A nanobody against a FeoA-like domain

We start with a nanobody of 123 residues, sitting with its CDR3 loop stretched along a strand of its target and its CDR2 resting on the neighbouring strands. The target is a ferrous iron transporter FeoA-like domain-containing protein from Gammaproteobacteria. Every structure and every shift in binding described here is a computer's prediction, and none comes from an experiment.

The target sequence is: MRLAQCQNGQIAQITHLDGDVNMKMRLVNLGFHTNSVVELIMSRGNNLVVTVDGSRFALDKDIAELISVERLA

The starting nanobody is: EVQLLESGGGEVQPGGSLRLSCAASGFTFSKSPMSWYRQAPGKQREWVSTILSNGFTMYAESVKGRFTISRDNAKNTLYLQMSSLRAEDTAVYYCAKMRKRGGILDLDAAEYWGQGTLVTVKP

Backbone model:
């Protein structure tokens, strides 16, 4: 599933990144890499607030669509 | 040059209210995400709230429901209305200009900081 499809409070693990090489490298450098654990804090309209590795980010929805995740049980 | 000047800090009793202001200049205020941060004595600076250029607001869980961030783009001014204040809200509060790059905004890093205004909550 995509990060943009998670519910508020969902904890998930990154499985894959899409997008061009520059976007992928930027995401990885910010902590969004395969096996990173992310928490979706809030989703409203075209904005998501997430945490990864203790850092908080506000992502546009189209950036969140580049991030594939697996729900953690 | 970017300038951020906070005001409105002061001493207040628990349960009280204060309104902080931040006068901004040197950039296109209406197009910039803006934030409040705070730093209590002996602690790391922490994020409090962010308002995007389109008016969307975000809050740290510790202040949600008690603080309201707002902006007046005509006056280039950022506000923080604080209510139901507690002793743990005692800190220097900083106005911050944020930078959103490629659809990503790092909520733990600001581009520019103000000098801060002290809020003290005392019994």
């Amino acid at each position: 599933m995509r990060l943009a499809q998670c519910q508020n409070g969902q904890i998930a693990q990154i499985t894959h990144l899409d997008g061009d090489v520059n976007m992928k490298m930027r995401l990885v450098n910010l902590g969004f890499h395969t096996n990173s654990v992310v928490e979706l804090i809030m989703s409203r309209g075209n904005n998501l607030v997430v945490t990864v590795d203790g850092s908080r980010f506000a992502l546009d929805k189209d950036i969140a669509e580049l991030i594939s995740v697996e729900r953690l049980a | 040059e970017v300038q951020l000047l906070e005001s409105g800090g002061g001493e207040v009793q628990p349960g009280g209210s204060l309104r902080l202001s931040c006068a901004a200049s040197g950039f296109t205020f209406s197009k910039s995400p803006m934030s409040w941060y705070r730093q209590a004595p002996g602690k790391q600076r922490e994020w409090v709230s962010t308002i995007l250029s389109n008016g969307f607001t975000m809050y740290a869980e510790s202040v949600k429901g008690r603080f309201t961030i707002s902006r007046d783009n005509a006056k280039n001014t950022l506000y923080l209305q604080m209510s139901s204040l507690r002793a743990e809200d005692t800190a220097v509060y900083y106005c911050a200009k944020m930078r959103k790059r490629g659809g990503i905004l790092d909520l733990d890093a600001a581009e520019y900081w103000g000098q801060g205004t002290l809020v003290t909550v005392k019994p």

Residues are numbered straight along each chain, with no antibody numbering scheme. In CDR3, Gly103, Leu105 and Leu107 form backbone-to-backbone hydrogen bonds with the target's Asp60, Ala58 and Arg56, respectively, much as adjacent strands do in a sheet. The binder's Ile104 reaches toward the target's helices, while its Lys100 and Asp108 form salt bridges with target Asp60 and Arg56. Phe56 and Met58 make the CDR2 contacts, and framework Trp47 leans on target Arg56.

Trial 1. We begin with A110P, in CDR3, where Ala110 has no lasting contact with the target. The change is predicted to be harmless but brings no gain, so we keep the starting design. Proline does not engage the target either, and the binder's Leu105 loses its packing against target Ala58. The loop appears to tolerate a more rigid residue here.

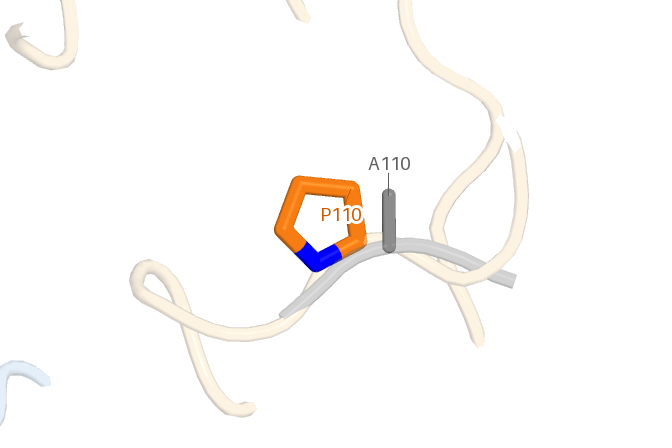
A110P, with no target residue near enough to draw; in the close-ups the old side chain is gray, the new one orange and target residues blue. Here and below, any dashes link polar atoms that lie close in one sampled model; the text follows the consensus of the predictions, so the two can differ.

Trial 2. G103D adds an acidic side chain to the CDR3 glycine whose backbone bonds to that of target Asp60. Predicted binding is far weaker, and the calculation cannot place the nanobody reliably. With no contacts to trust, we can only infer the cause: there may be little room for a side chain, and a negative charge beside Asp60 would add repulsion.

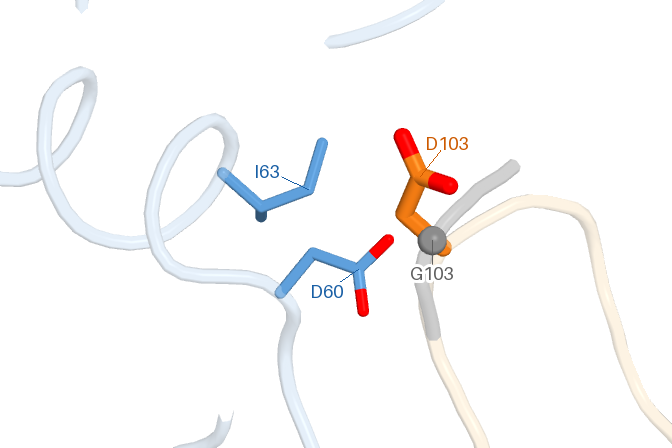
G103D, shown with target Asp60 and Ile63.

Trial 3. D106I replaces the CDR3 aspartate that lies against target Phe57. Predicted affinity stays about level, and the change is not kept. Isoleucine retains the Phe57 contact and also reaches target Leu30, while the binder's Trp47 comes away from target Arg56. A hydrophobic side chain suits those neighbours, but the gain may be offset by the loss elsewhere.

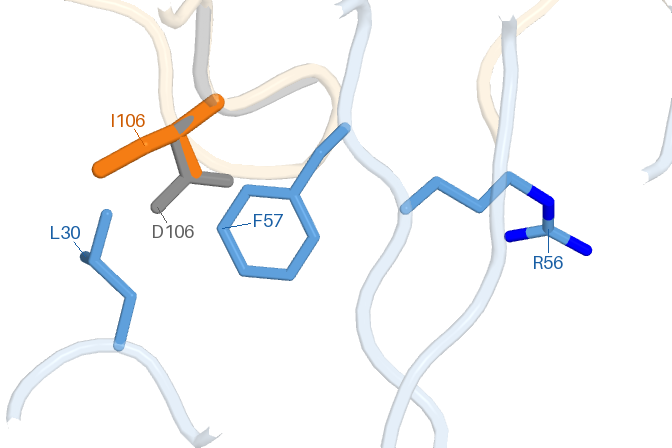
D106I, with target Leu30, Arg56 and Phe57.

Trial 4. We move to CDR2 for M58L. The binder's Met58 rests on Val49 and Ala58 in the target's strands. The calculation has no real preference, so methionine stays. Leucine touches Val49 but no longer Ala58, which suggests that methionine's longer reach contributes little.

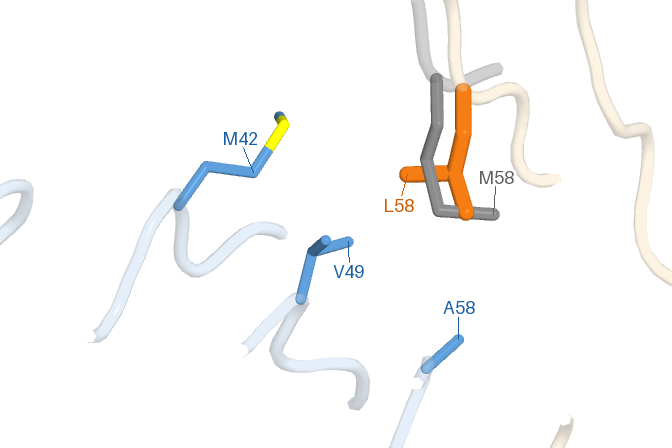
M58L beside target Met42, Val49 and Ala58.

Trial 5. I104W puts tryptophan in place of the CDR3 isoleucine that nestles among target Arg26, Leu30, Leu59 and Ile63. This is strongly disfavored by the calculation, and no dependable binding arrangement emerges. Those target residues form a mostly hydrophobic pocket between helices and strand, and the broad indole ring probably does not fit it.

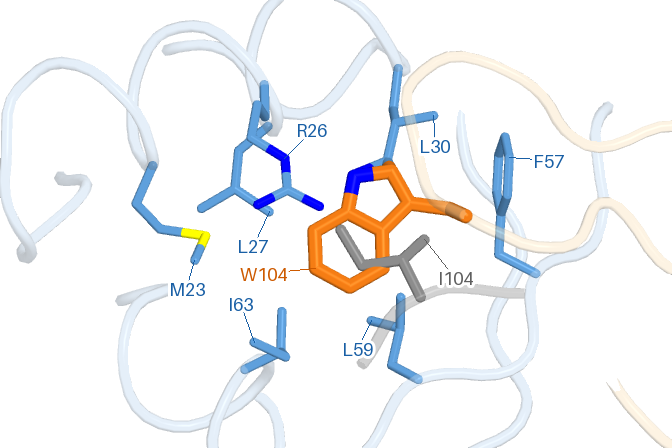
I104W among target residues including Arg26, Leu30, Leu59 and Ile63.

Trial 6. In CDR2, Phe56 lies against target Arg44 and Asn47, and F56H exchanges its ring for a smaller, more polar one. Predicted affinity falls, and we keep phenylalanine. Histidine only grazes Asn47 and loses Arg44, although the binder's Leu107 picks up target Val49. The larger, nonpolar ring likely covers this part of the sheet better.

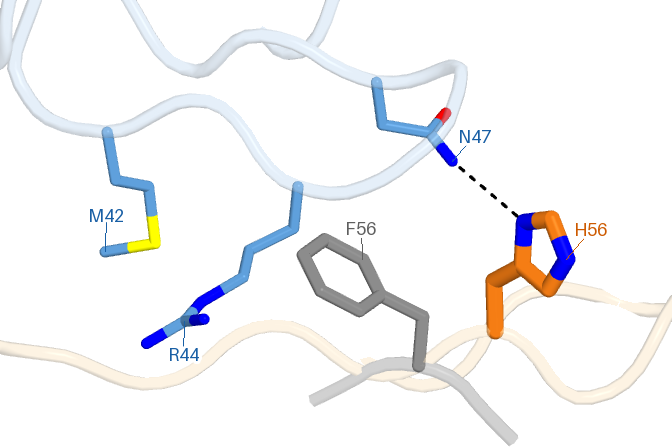
F56H, with target Met42, Arg44 and Asn47.

Trial 7. Now consider L107E. Besides its backbone bond to target Arg56, this CDR3 leucine presses against Arg56, Phe57 and Ala58. The change is predicted to be very harmful, leaving the nanobody's position uncertain. Glutamate could in principle pair with the arginine, but it probably ends up with its charge against a nonpolar surface, giving up both water and leucine's packing.

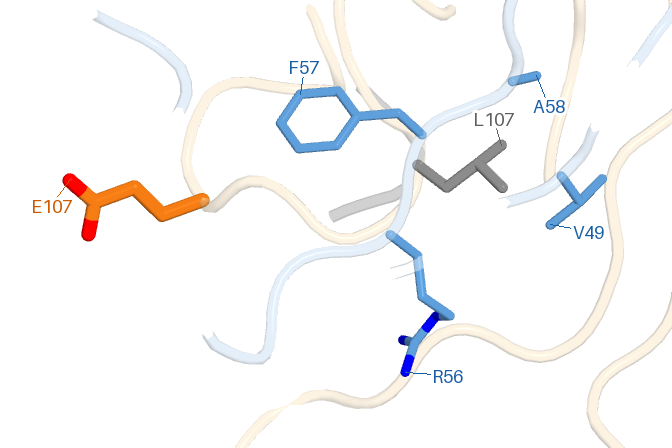
L107E laid onto the earlier design's pose, with target Val49, Arg56, Phe57 and Ala58.

Trial 8. G103W returns to the binder glycine that pairs with the backbone of target Asp60, this time with a large, uncharged side chain. Predicted affinity falls steeply, and the model finds no convincing complex. Since aspartate and tryptophan fare alike, charge cannot be the whole explanation. The loop probably needs glycine's small size, or the backbone angles it allows, to lie this close.

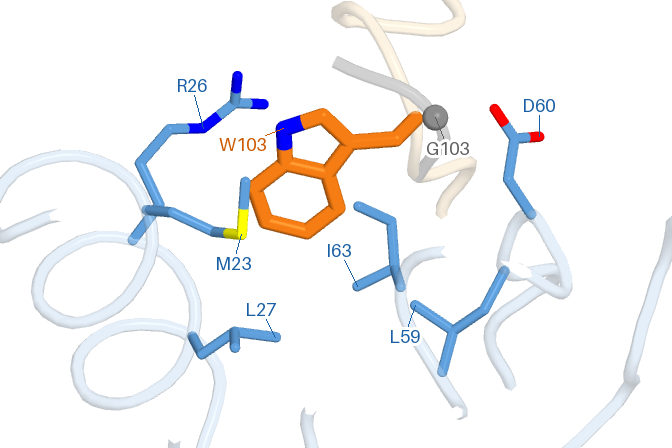
G103W, with target residues including Met23, Arg26, Leu27 and Asp60.

Trial 9. R101S alters a CDR3 arginine whose backbone hydrogen-bonds to target Arg26, an arrangement that brings the positive charges close together. Predicted binding is essentially unchanged, and arginine stays. Serine preserves the backbone bond, removes the like charge and makes its own hydrogen bond to Arg26. The contacts look more comfortable, and they do not explain why nothing is gained.

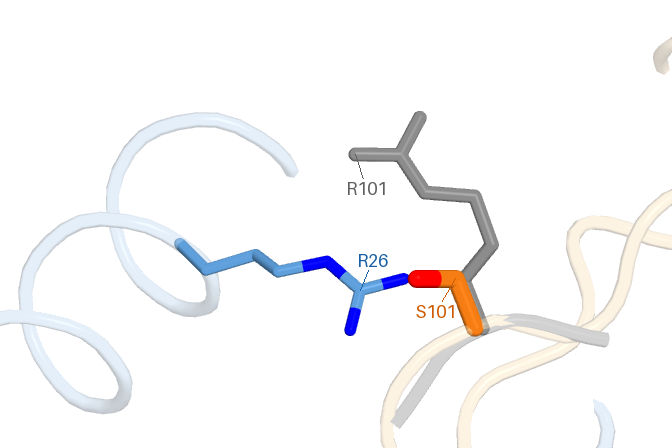
R101S next to target Arg26.

Trial 10. R101K keeps the positive charge at that same binder position beside target Arg26. The calculation treats it as neutral, so the starting design is still the best design so far. Lysine has no persistent contact with the target, not even the backbone bond. Taken with serine, this suggests that the link to Arg26 counts for little, perhaps because water competes for it.

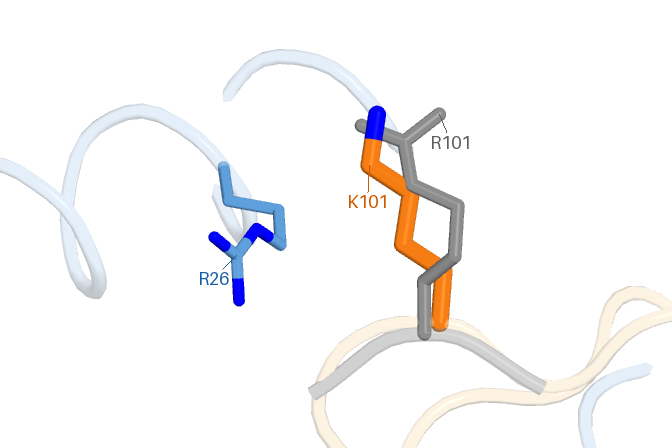
R101K next to target Arg26.

Trial 11. L107P places proline where the binder's leucine bonds to the backbone of target Arg56 and covers the strand from Arg56 to Ala58. The calculation heavily disfavors it and gives no trustworthy placement. Proline lacks a backbone NH and fits poorly into paired strands, so it may disturb the pairing. Like glutamate, it also removes leucine's long hydrophobic side chain, which may be the common cause.

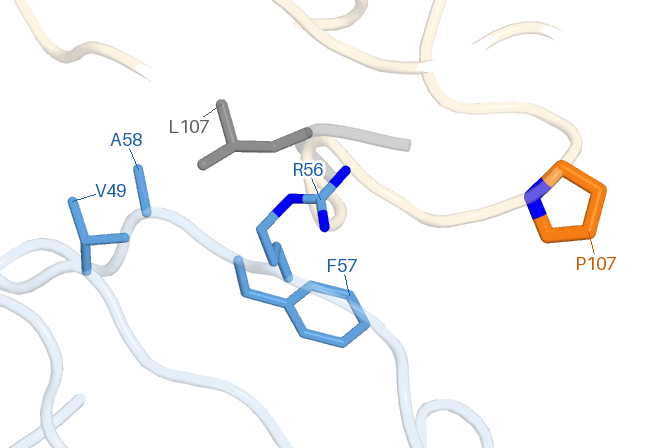
L107P superimposed on the earlier design's pose, with target Val49, Arg56, Phe57 and Ala58.

Trial 12. With I104Q, a flexible, polar side chain replaces the isoleucine held among target Arg26, Leu30, Leu59 and Ile63. Binding is predicted to be much weaker, and how the chains meet becomes unclear. Glutamine is far slimmer than tryptophan, so bulk is an unlikely explanation. More likely, its amide finds no hydrogen-bond partners among these hydrophobic side chains.

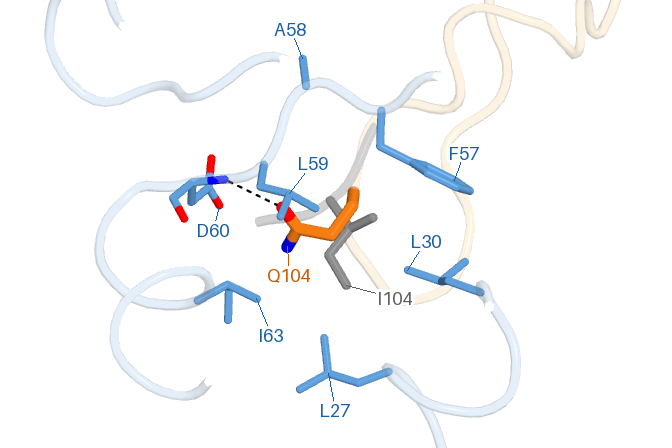
I104Q, with target residues including Leu27, Leu30, Leu59 and Ile63.

Trial 13. I104Y offers the same pocket, around target Leu30, Leu59 and Ile63, an aromatic ring with a hydroxyl at its tip. Predicted affinity falls sharply, again without a reliable structure. Tryptophan, glutamine and tyrosine together suggest that the site needs a side chain that is both compact and nonpolar, as isoleucine is.

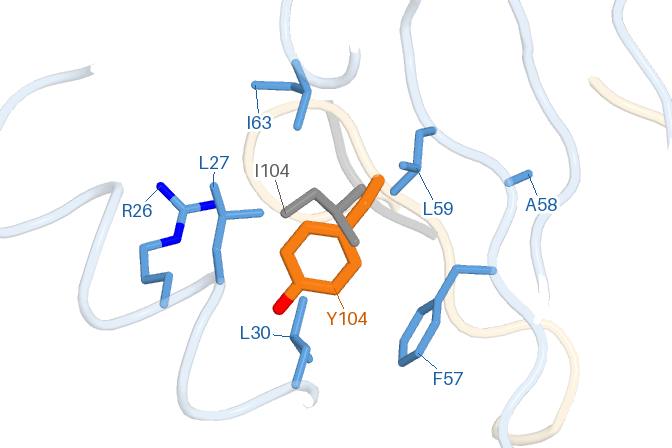
I104Y, with target residues including Arg26, Leu30, Phe57 and Leu59.

Trial 14. M58A trims the CDR2 methionine, which rests on target Val49 and Ala58, to a methyl group. This is predicted to be helpful, and the variant becomes the best design so far. The new alanine only brushes target Met42 and Val49, but the binder's Leu107 now reaches Val49. Removing bulk may let the surfaces settle closer, which the similarly sized leucine of M58L would not do. The Leu107 contact alone is no guarantee, since it also appears with F56H.

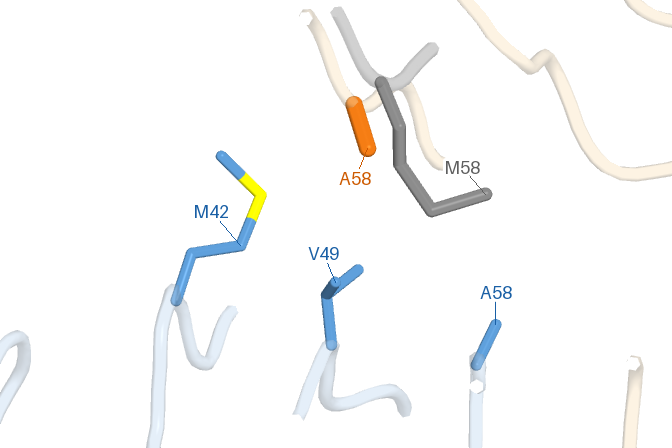
M58A beside target Met42, Val49 and Ala58.

Trial 15. A110P comes up again, now on the design carrying M58A, where Ala110 still makes no regular contact with the target. This time predicted binding is stronger, and we carry both changes forward. Proline stays clear of the target, while the binder's Leu107 loses its packing on target Val49 and Ala58, and its Asp108 no longer lies against target Arg56. These contacts do not explain the gain. Proline may steady CDR3 in a shape that is useful only once position 58 is small; the comparison with trial 1 shows that a change's outcome can depend on its background.

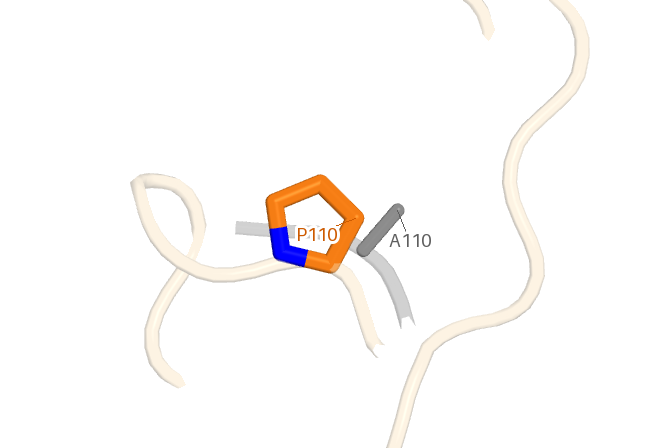
A110P, with no target residue close enough to be shown.

Trial 16. L105V shortens the CDR3 leucine that both touches target Ala58 and bonds to its backbone. Against the best design so far, predicted affinity rises, and the change is kept. Valine holds the backbone bond but gives up the packing, and over in CDR2, Phe56 gains a contact with target Leu48. Valine branches close to the backbone and favors an extended strand, so it plausibly helps the loop adopt the shape needed for pairing.

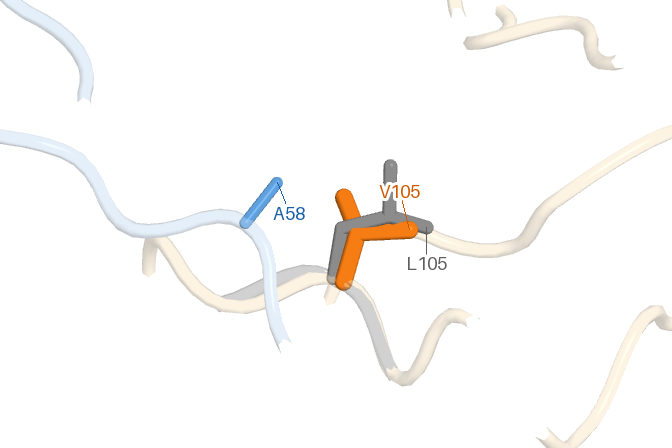
L105V beside target Ala58.

The best design overall is therefore M58A/A110P/L105V, with predicted binding far stronger than at the start. Its sequence is: EVQLLESGGGEVQPGGSLRLSCAASGFTFSKSPMSWYRQAPGKQREWVSTILSNGFTAYAESVKGRFTISRDNAKNTLYLQMSSLRAEDTAVYYCAKMRKRGGIVDLDAPEYWGQGTLVTVKP

The model is confident about this interface. CDR3 keeps its backbone pairing with target Arg56, Ala58 and Asp60, and its Leu107 is again seen against target Val49 and Ala58. CDR2 is more broadly engaged than at the start: Phe56 spreads over target Met42, Arg44, Asn47, Leu48 and Val49, and the binder's Ala58 meets target Met42. The binder's Leu52 touches target Asn47, while its Asn54 and Thr57 hydrogen-bond to target Asn47 and Arg44, respectively.

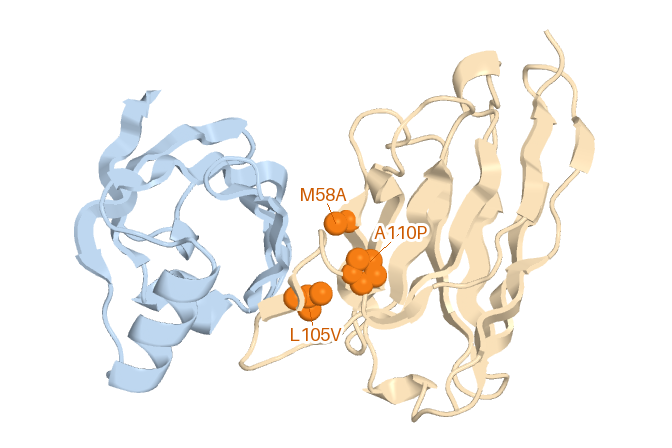
The whole final complex, with the target pale blue, the binder pale orange and the side chains that differ from the start as orange spheres.

So what does this target want from a binder? The predictions favor a CDR3 that runs as a strand beside target Arg56 to Asp60, with glycine at binder position 103, a compact hydrophobic isoleucine at 104, a strand-forming valine at 105 and a nonpolar leucine at 107. In CDR2 they favor phenylalanine at 56 to cover the sheet and a small alanine at 58, and with that alanine in place, proline at CDR3 position 110. Positions 101 and 106 are more forgiving, though extra contacts there bring no predicted gain. What the predictions advise against is histidine at 56 and, above all, charge or bulk at 103, aromatic or polar side chains at 104, and an acid or proline at 107.